# An antibody Fv designed against a Vibrionaceae DUF3634 protein

## The starting interface

The starting design is an antibody Fv modelled against a DUF3634 domain-containing protein from Vibrionaceae. No binding measurements are involved here: every structure and every outcome is predicted.

Target sequence: MEYFLAGSFIALFAYLFIDRPILLIKFKDGRLLKKKGKIPHGFLHDCEEINKRTPVNGTIKVYRNRFTPAKLVLSKGIDHKVQQRIRNVFPYKSFK

Starting design: VH: EVQLVQSGAEVKKPGASVKVSCKASGYGSTSSLAHWVRQAPGQGLEWMGRINLYDGETNYAQKFQGRVTMTRDTSISTAYMELSRLRSDDTAVYYCARLLGDYWGQGTLVTVSS VL: QSVLTQPPSVSEAPRQRVTISCSGSSSNFRDDDVHWYQQLPGKAPKLLIYYDNQRAAGVSDRFSGSKSGTSASLAISGLQSEDEADYYCAAEDLKTGHSVFGGGTKLTVL

Here is the predicted structure of the unmutated complex.
Amino acid sequence: MEYFLAGSFIALFAYLFIDRPILLIKFKDGRLLKKKGKIPHGFLHDCEEINKRTPVNGTIKVYRNRFTPAKLVLSKGIDHKVQQRIRNVFPYKSFK
Amino acid sequence: EVQLVQSGAEVKKPGASVKVSCKASGYGSTSSLAHWVRQAPGQGLEWMGRINLYDGETNYAQKFQGRVTMTRDTSISTAYMELSRLRSDDTAVYYCARLLGDYWGQGTLVTVSS
Amino acid sequence: QSVLTQPPSVSEAPRQRVTISCSGSSSNFRDDDVHWYQQLPGKAPKLLIYYDNQRAAGVSDRFSGSKSGTSASLAISGLQSEDEADYYCAAEDLKTGHSVFGGGTKLTVL
């Protein structure tokens, strides 16, 4: 009884404080491999256009939790200029 | 495949405002950035600013800060540019453009005459 | 914001090669994306080159772009009378989201 209640409280506490991605887009070798979550249509389209012109090789994630502002996270394998082009089209206001 | 259709020509007096519309159709109509570019008669292209059509965030050229307002209505795929306190040197063709300038509207002539 | 300088005009004979320069006024130009546009008389601009050196869809391989240091160039080989137009460079500052056009270059094919 006590251990079950303690485990339940720990699990609930961890659930409330773990950062979770709300969307993910993955490109490899000029292809869109994976998309998860509700992705703004304009942002997805712009990422696909960037990928056609200069391949994005990596992941685009957005984190938003109850306690933090939305955060765009780009994997390190993505070229620096391509990262800047993605940041330039990201709709920050949509995730405030 | 994308078409950008702008509102018709306008004649304004100094001190007035003008609001130009740019309606998009086709595949690229979902792209997030719309640019506004003007061209005075016999002159070159001048970037005025851009708007992110999804969230409404704007970036204006310093020259137009305080006189230009860019807005959008996503329900009708339309971007707007409003220029206030018009003067005769604002006479120009005003263009909208999407993406990197892959798509341009036909242009809107705004004439400001005293 | 950088100032982009282009020659006001260039001319060259048919079937020859011409180069149009675009000079940035600041060291930030190195980090900008440079695009090139063609404007035929009475028409809206048309994208030729993006990301310094990549041809837009449907653009002939007679057109090429390059960028080095604070300068960018558009080259047109095999000049044809239909190439007579105004040509604009533009620099996009990806950090601020601002863009600027060069003053434009009128190309005449003699």
């Amino acid at each position: 009884m006590e251990y079950f209640l303690a485990g339940s409280f720990i699990a609930l506490f961890a659930y409330l404080f773990i950062d979770r991605p709300i969307l993910l887009i993955k490109f490899k070798d000029g292809r869109l491999l994976k998309k998860k979550g509700k992705i703004p249509h304009g942002f997805l389209h712009d990422c696909e256009e960037i990928n056609k012109r200069t391949p994005v090789n990596g992941t685009i994630k957005v984190y938003r939790n109850r306690f933090t502002p939305a955060k765009l996270v780009l994997s390190k394998g993505i070229d620096h200029k391509v990262q800047q082009r993605i940041r330039n089209v990201f709709p920050y206001k949509s995730f405030k | 495949e994308v078409q950008l259709v702008q509102s018709g020509a306008e004649v304004k007096k100094p001190g007035a405002s003008v609001k130009v519309s740019c309606k998009a159709s086709g595949y690229g109509s979902t792209s997030s950035l719309a640019h506004w570019v003007r061209q005075a008669p016999g002159q070159g292209l001048e970037w005025m600013g851009r708007i992110n059509l999804y969230d409404g965030e704007t970036n204006y050229a310093q020259k137009f800060q305080g006189r230009v307002t860019m807005t959008r209505d996503t329900s009708i795929s339309t971007a707007y540019m409003e220029l206030s306190r018009l003067r005769s040197d604002d006479t120009a063709v005003y263009y909208c453009a999407r993406l990197l300038g892959d798509y341009w509207g036909q242009g809107t002539l705004v004439t400001v005459s005293s | 914001q950088s100032v982009l300088t282009q020659p006001p005009s260039v001319s060259e004979a048919p079937r020859q090669r011409v180069t149009i320069s675009c000079s940035g006024s600041s060291s930030n130009f190195r980090d900008d994306d440079v695009h090139w546009y063609q404007q035929l008389p009475g028409k809206a601009p048309k994208l030729l080159i993006y990301y310094d050196n990549q041809r837009a869809a449907g653009v002939s391989d007679r057109f090429s772009g390059s960028k080095s240091g604070t300068s960018a160039s558009l080259a047109i080989s095999g000049l044809q009378s239909e190439d007579e137009a105004d040509y604009y460079c533009a620099a996009e500052d990806l950090k601020t989201g601002h863009s600027v056009f060069g003053g434009g270059t009128k190309l005449t094919v003699l």

Numbering is sequential along each chain. VH Ser32 hydrogen-bonds to target Asp46, VH Arg50 to target Asn88, and VH Asp55 to the target loop around Lys93. VH Asp102 forms a salt bridge with target Arg53. VL Asp33 pairs with target Lys81 and Arg85, and VL Leu94 rests against the same helix.

Each trial is compared with the baseline, the best design up to that point.

## The VH CDR-H1 and CDR-H2 loops

Trial 1 makes VH Asp55→Thr, which is predicted to leave binding about where it was. In CDR-H2, Asp55 lies against target Pro91 and Lys93 and hydrogen-bonds to the backbone of Tyr92 and Lys93. Threonine keeps the packing without those bonds, suggesting that they add little net stability. The mutation is not retained.

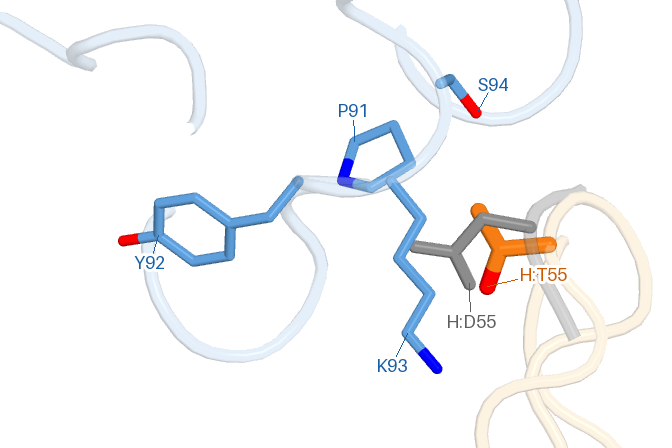
VH Asp55→Thr, with the old side chain in gray, the new one in orange, and target Pro91, Tyr92, Lys93 and Ser94 in blue. Here and below, any dashes link polar atoms that lie close in one sampled model; the text goes by what most predictions agree on, which may be fewer bonds.

Where VH Ser31→Met is made, in trial 2, predicted affinity slips. This CDR-H1 serine only grazes target His45 and Asp46, and the methionine variant cannot be placed reliably. A long side chain may be hard to accommodate so near the helix. The baseline stands.

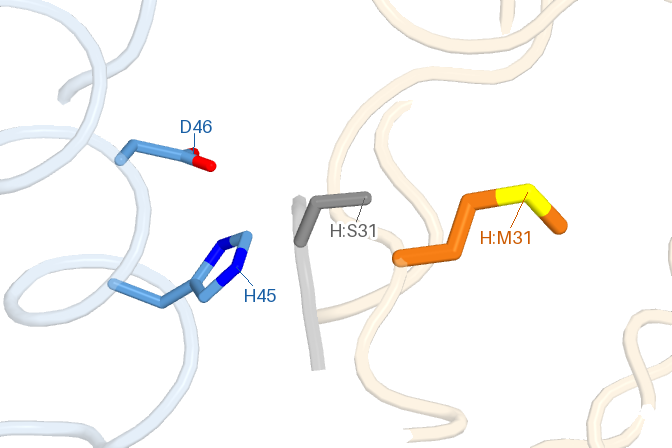
VH Ser31→Met beside target His45 and Asp46.

For the VH Tyr54→Phe variant of trial 3, expected binding is on par with the baseline's. The CDR-H2 tyrosine makes marginal contact with target His41, Pro91 and Ser94, whereas phenylalanine settles against target Gly42. The hydroxyl appears dispensable here, but removing it brings no advantage, so tyrosine stays.

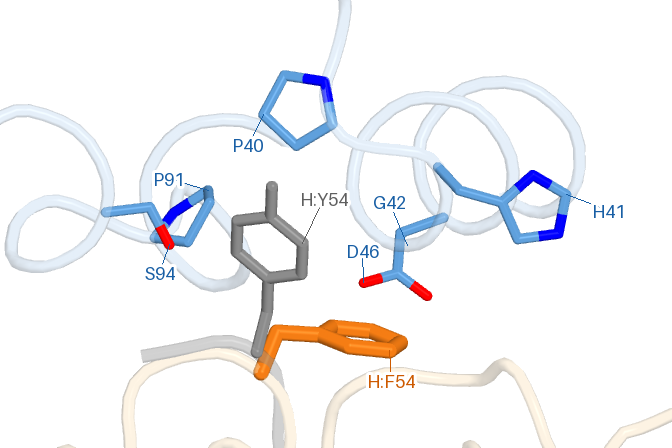
VH Tyr54→Phe among target His41, Gly42, Pro91 and Ser94.

## The VL CDR-L1 and CDR-L2 loops

In trial 4, VL Asp33→Tyr is estimated to diminish binding sharply. The CDR-L1 aspartate forms salt bridges with target Lys81 and Arg85, while the variant has no dependable binding geometry. A bulky, neutral ring cannot replace that charge pairing, which probably accounts for the loss.

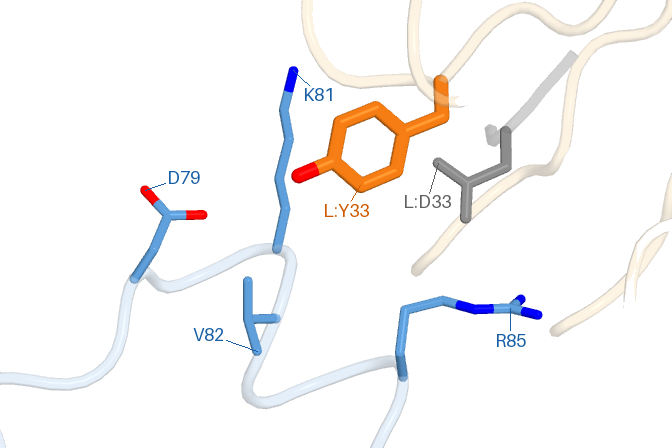
VL Asp33→Tyr with target Asp79, Lys81, Val82 and Arg85.

The VL Asp52→Leu form, in trial 5, is predicted to perform far worse than the baseline. Asp52, in CDR-L2, only brushes target Lys81, and the variant's placement is uncertain, so direct contacts do not explain the size of the effect. The carboxylate may help attract the basic helix at longer range.

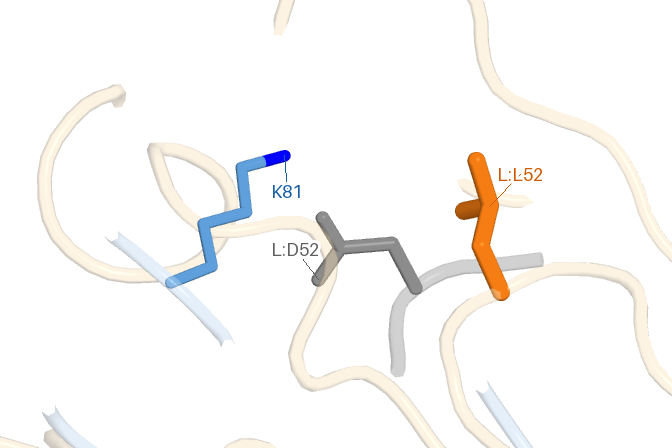
VL Asp52→Leu near target Lys81.

Trial 6 makes VL Gln54→Tyr, which does not appreciably move predicted binding. This CDR-L2 position exchanges a hydrogen bond to target Thr54 for packing against the same residue. The two interactions seem to be of similar value, and glutamine is kept.

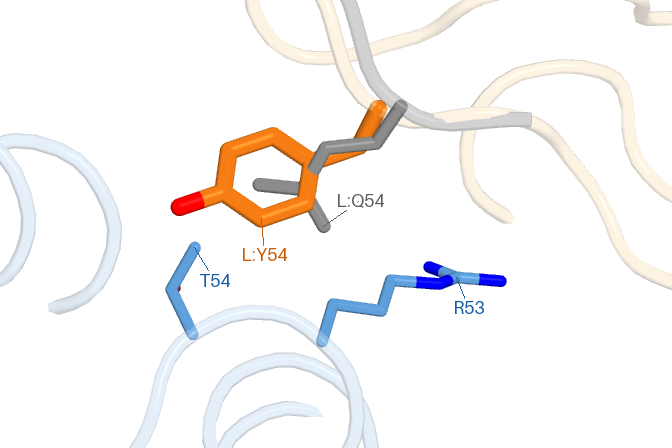
VL Gln54→Tyr beside target Arg53 and Thr54.

With VL Asp33→Arg, in trial 7, computed affinity falls steeply. A positive side chain replaces the salt-bridge partner of target Lys81 and Arg85, and no well-defined complex emerges. Repulsion where there was attraction is a likely cause.

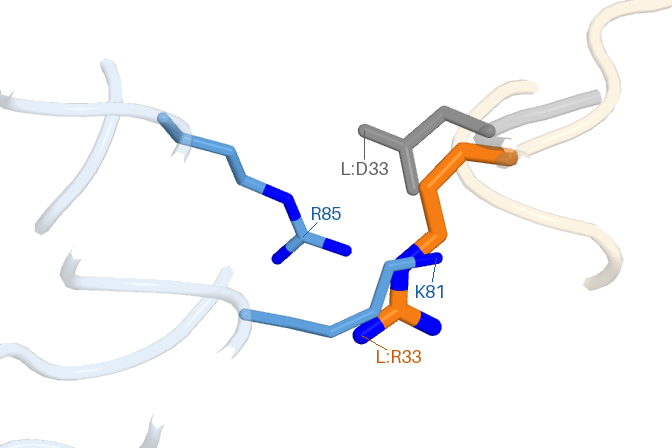
VL Asp33→Arg, overlaid on the baseline pose, with target Lys81 and Arg85.

For VL Asp33→Glu, in trial 8, binding is expected to be much weaker than the baseline's. Glutamate preserves the charge facing target Lys81 and Arg85, yet this variant also lacks a reliable pose. Taken with tyrosine and arginine, it suggests that the site needs the short reach of aspartate and that charge alone is insufficient. The starting design remains the baseline.

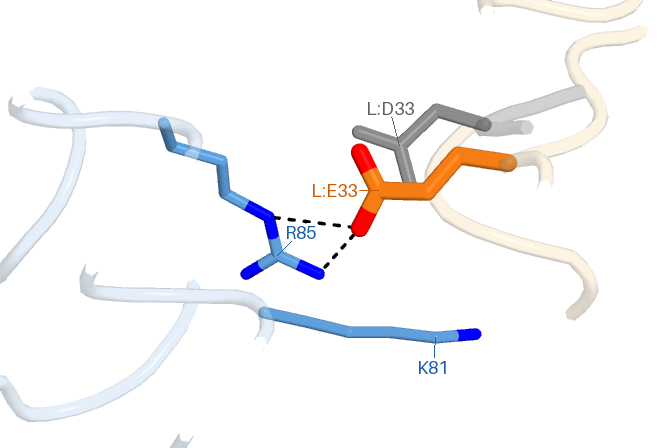
VL Asp33→Glu with target Lys81 and Arg85.

## CDR-H1 and the helix around target Asp46

In trial 9, VH Ser31→Gly is estimated to boost binding greatly. Serine lightly touches target His45 and Asp46, and glycine keeps only a faint contact with Asp46, so these contacts do not explain the gain. With no side chain and more backbone freedom, glycine may let the loop sit more comfortably against the helix. This variant becomes the baseline.

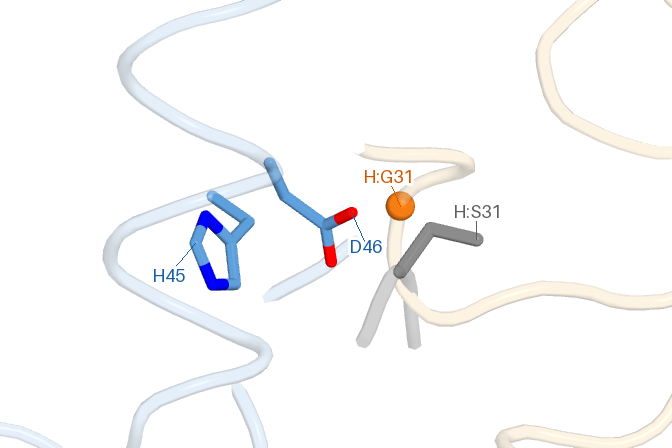
VH Ser31→Gly beside target His45 and Asp46.

The VH Gly31→Gln form, in trial 10, is predicted to perform far worse than the new baseline. Glutamine lies against target His45, where glycine merely skims Asp46. The added contact apparently fails to repay a cost in space or loop conformation, consistent with the methionine result.

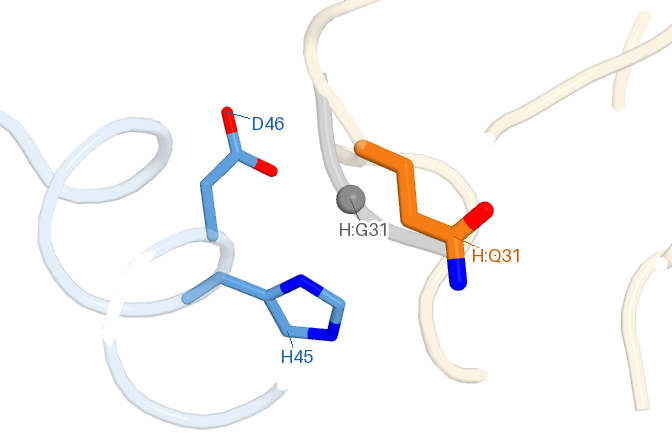
VH Gly31→Gln beside target His45 and Asp46.

Trial 11 makes VH Ser32→Asp, which impairs predicted binding. Serine hydrogen-bonds to target Asp46 through both its backbone and its hydroxyl. Aspartate keeps the backbone bond, contacts target Gly42 and bonds to the backbone of target Phe43, while VH Tyr54 shifts from target Gly42 to Ser94. It also sets a negative charge beside Asp46, which plausibly outweighs the new contacts.

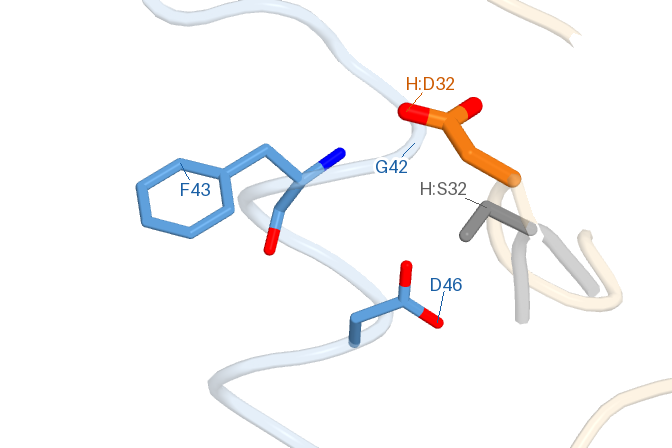
VH Ser32→Asp with target Gly42, Phe43 and Asp46.

Where VH Gly31→Phe is made, in trial 12, modelled affinity drops sharply. Glycine sits just within reach of target Asp46, whereas the aromatic variant has no trustworthy placement. This again points to a position with little tolerance for bulk, and glycine stays.

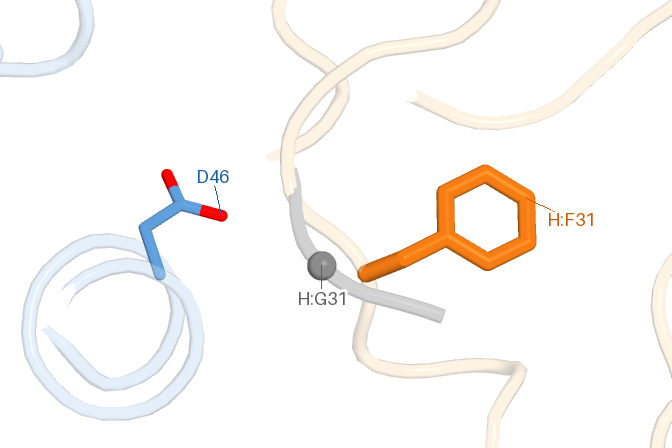
VH Gly31→Phe, overlaid on the baseline pose, near target Asp46.

## The loops around target Asn88 and Val89

For VL Asp93→Thr, in trial 13, expected binding is weaker than the baseline's. This CDR-L3 aspartate has no persistent target contact. Threonine just reaches target Asn88, and VL Gln54 regains a hydrogen bond to target Thr54. Neither change explains the decline, which may instead reflect altered loop shape or the loss of negative charge.

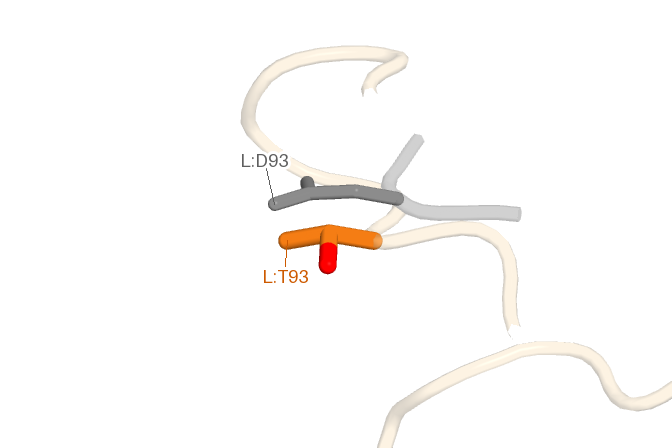
VL Asp93→Thr, with no target residue near enough to be shown.

In trial 14, VH Ser32→Asn is estimated to diminish binding greatly. Asparagine retains the backbone and side-chain hydrogen bonds to target Asp46, presses against that residue and adds a bond to the backbone of target Val89. Elsewhere, VH Arg50 loses its bond to the backbone of target Asn88. These contacts do not readily explain so large a loss, but the aspartate and asparagine results together suggest a site sized for serine.

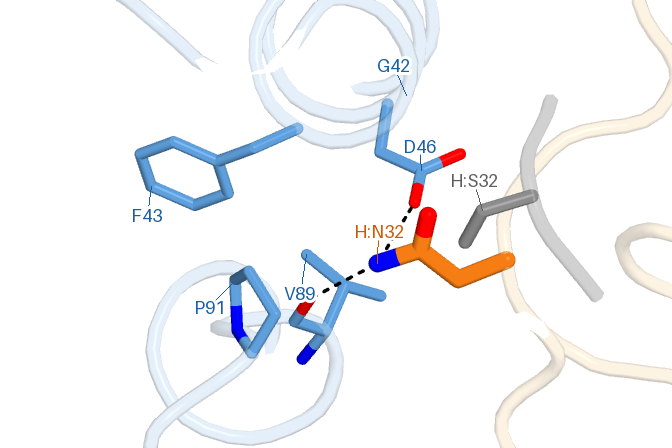
VH Ser32→Asn among target Gly42, Phe43, Asp46, Val89 and Pro91.

The VL Leu94→Glu form, in trial 15, is predicted to perform far worse than the baseline. The CDR-L3 leucine rests on target Gln84, Arg85 and Asn88, and the variant cannot be positioned with confidence. Although this helix is basic, leucine probably covers the nonpolar parts of its side chains, where burying a carboxylate would be costly.

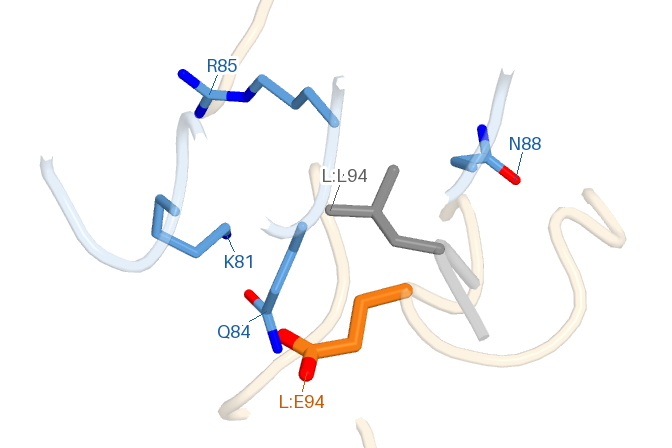
VL Leu94→Glu, overlaid on the baseline pose, with target Lys81, Gln84, Arg85 and Asn88.

Trial 16 makes VH Arg50→Asn, which improves predicted binding. The CDR-H2 arginine hydrogen-bonds to the backbone and side chain of target Asn88, whereas asparagine makes no lasting target contact. Elsewhere, VH Glu57 gains packing against target Lys93, and VH Leu99 against target His45. VL Leu94 trades its packing on target Arg85 and Asn88 for a backbone hydrogen bond to Asn88, and VL Glu92 loses its bond to that residue. Removing a long, positive side chain may allow the whole interface to settle differently. The mutation is carried forward.

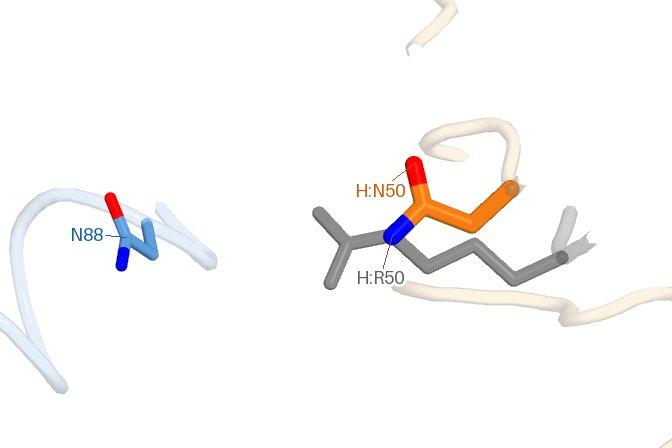
VH Arg50→Asn near target Asn88.

## The resulting interface

The best design is VH Ser31→Gly/Arg50→Asn, with VL unchanged. It is predicted to bind far better than the starting design, although confidence in its modelled interface is only moderate.

Final design: VH: EVQLVQSGAEVKKPGASVKVSCKASGYGSTGSLAHWVRQAPGQGLEWMGNINLYDGETNYAQKFQGRVTMTRDTSISTAYMELSRLRSDDTAVYYCARLLGDYWGQGTLVTVSS VL: QSVLTQPPSVSEAPRQRVTISCSGSSSNFRDDDVHWYQQLPGKAPKLLIYYDNQRAAGVSDRFSGSKSGTSASLAISGLQSEDEADYYCAAEDLKTGHSVFGGGTKLTVL

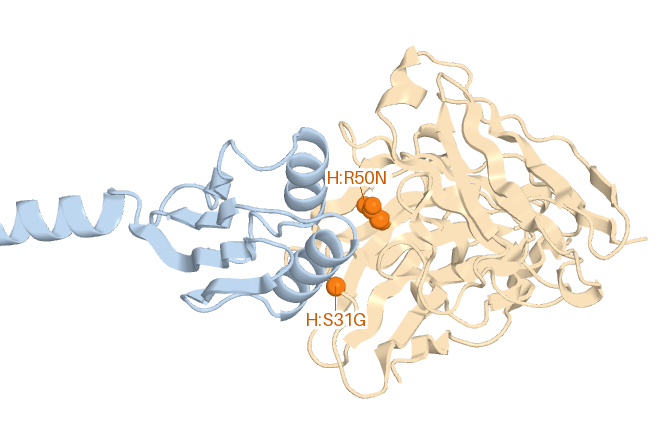
The final complex, with the target in pale blue, the binder in pale orange and VH Ser31→Gly/Arg50→Asn marked by orange spheres.

Along the target helix bearing Lys81 and Arg85, the predictions favor aspartate at VL 33, aspartates at VL 52 and 93 despite their scant contact, and a nonpolar leucine at VL 94. Opposite target His45 and Asp46, they favor small residues: glycine at VH 31 and a hydrogen-bonding serine at VH 32. At VH 50, the shorter, neutral asparagine is preferred to arginine.

The modelled interface also holds target Arg53 with VH Asp102, VH Leu100, VL Tyr50 and VL Tyr51, and pairs target Lys93 with VH Glu57, although no trial tests these positions. There is some latitude at VH 54, VH 55 and VL 54, which accept phenylalanine, threonine and tyrosine, respectively, in the starting design.

The predictions disfavor bulk at VH 31, aspartate or asparagine at VH 32, glutamate at VL 94, and longer side chains at VL 33, even one that keeps the negative charge.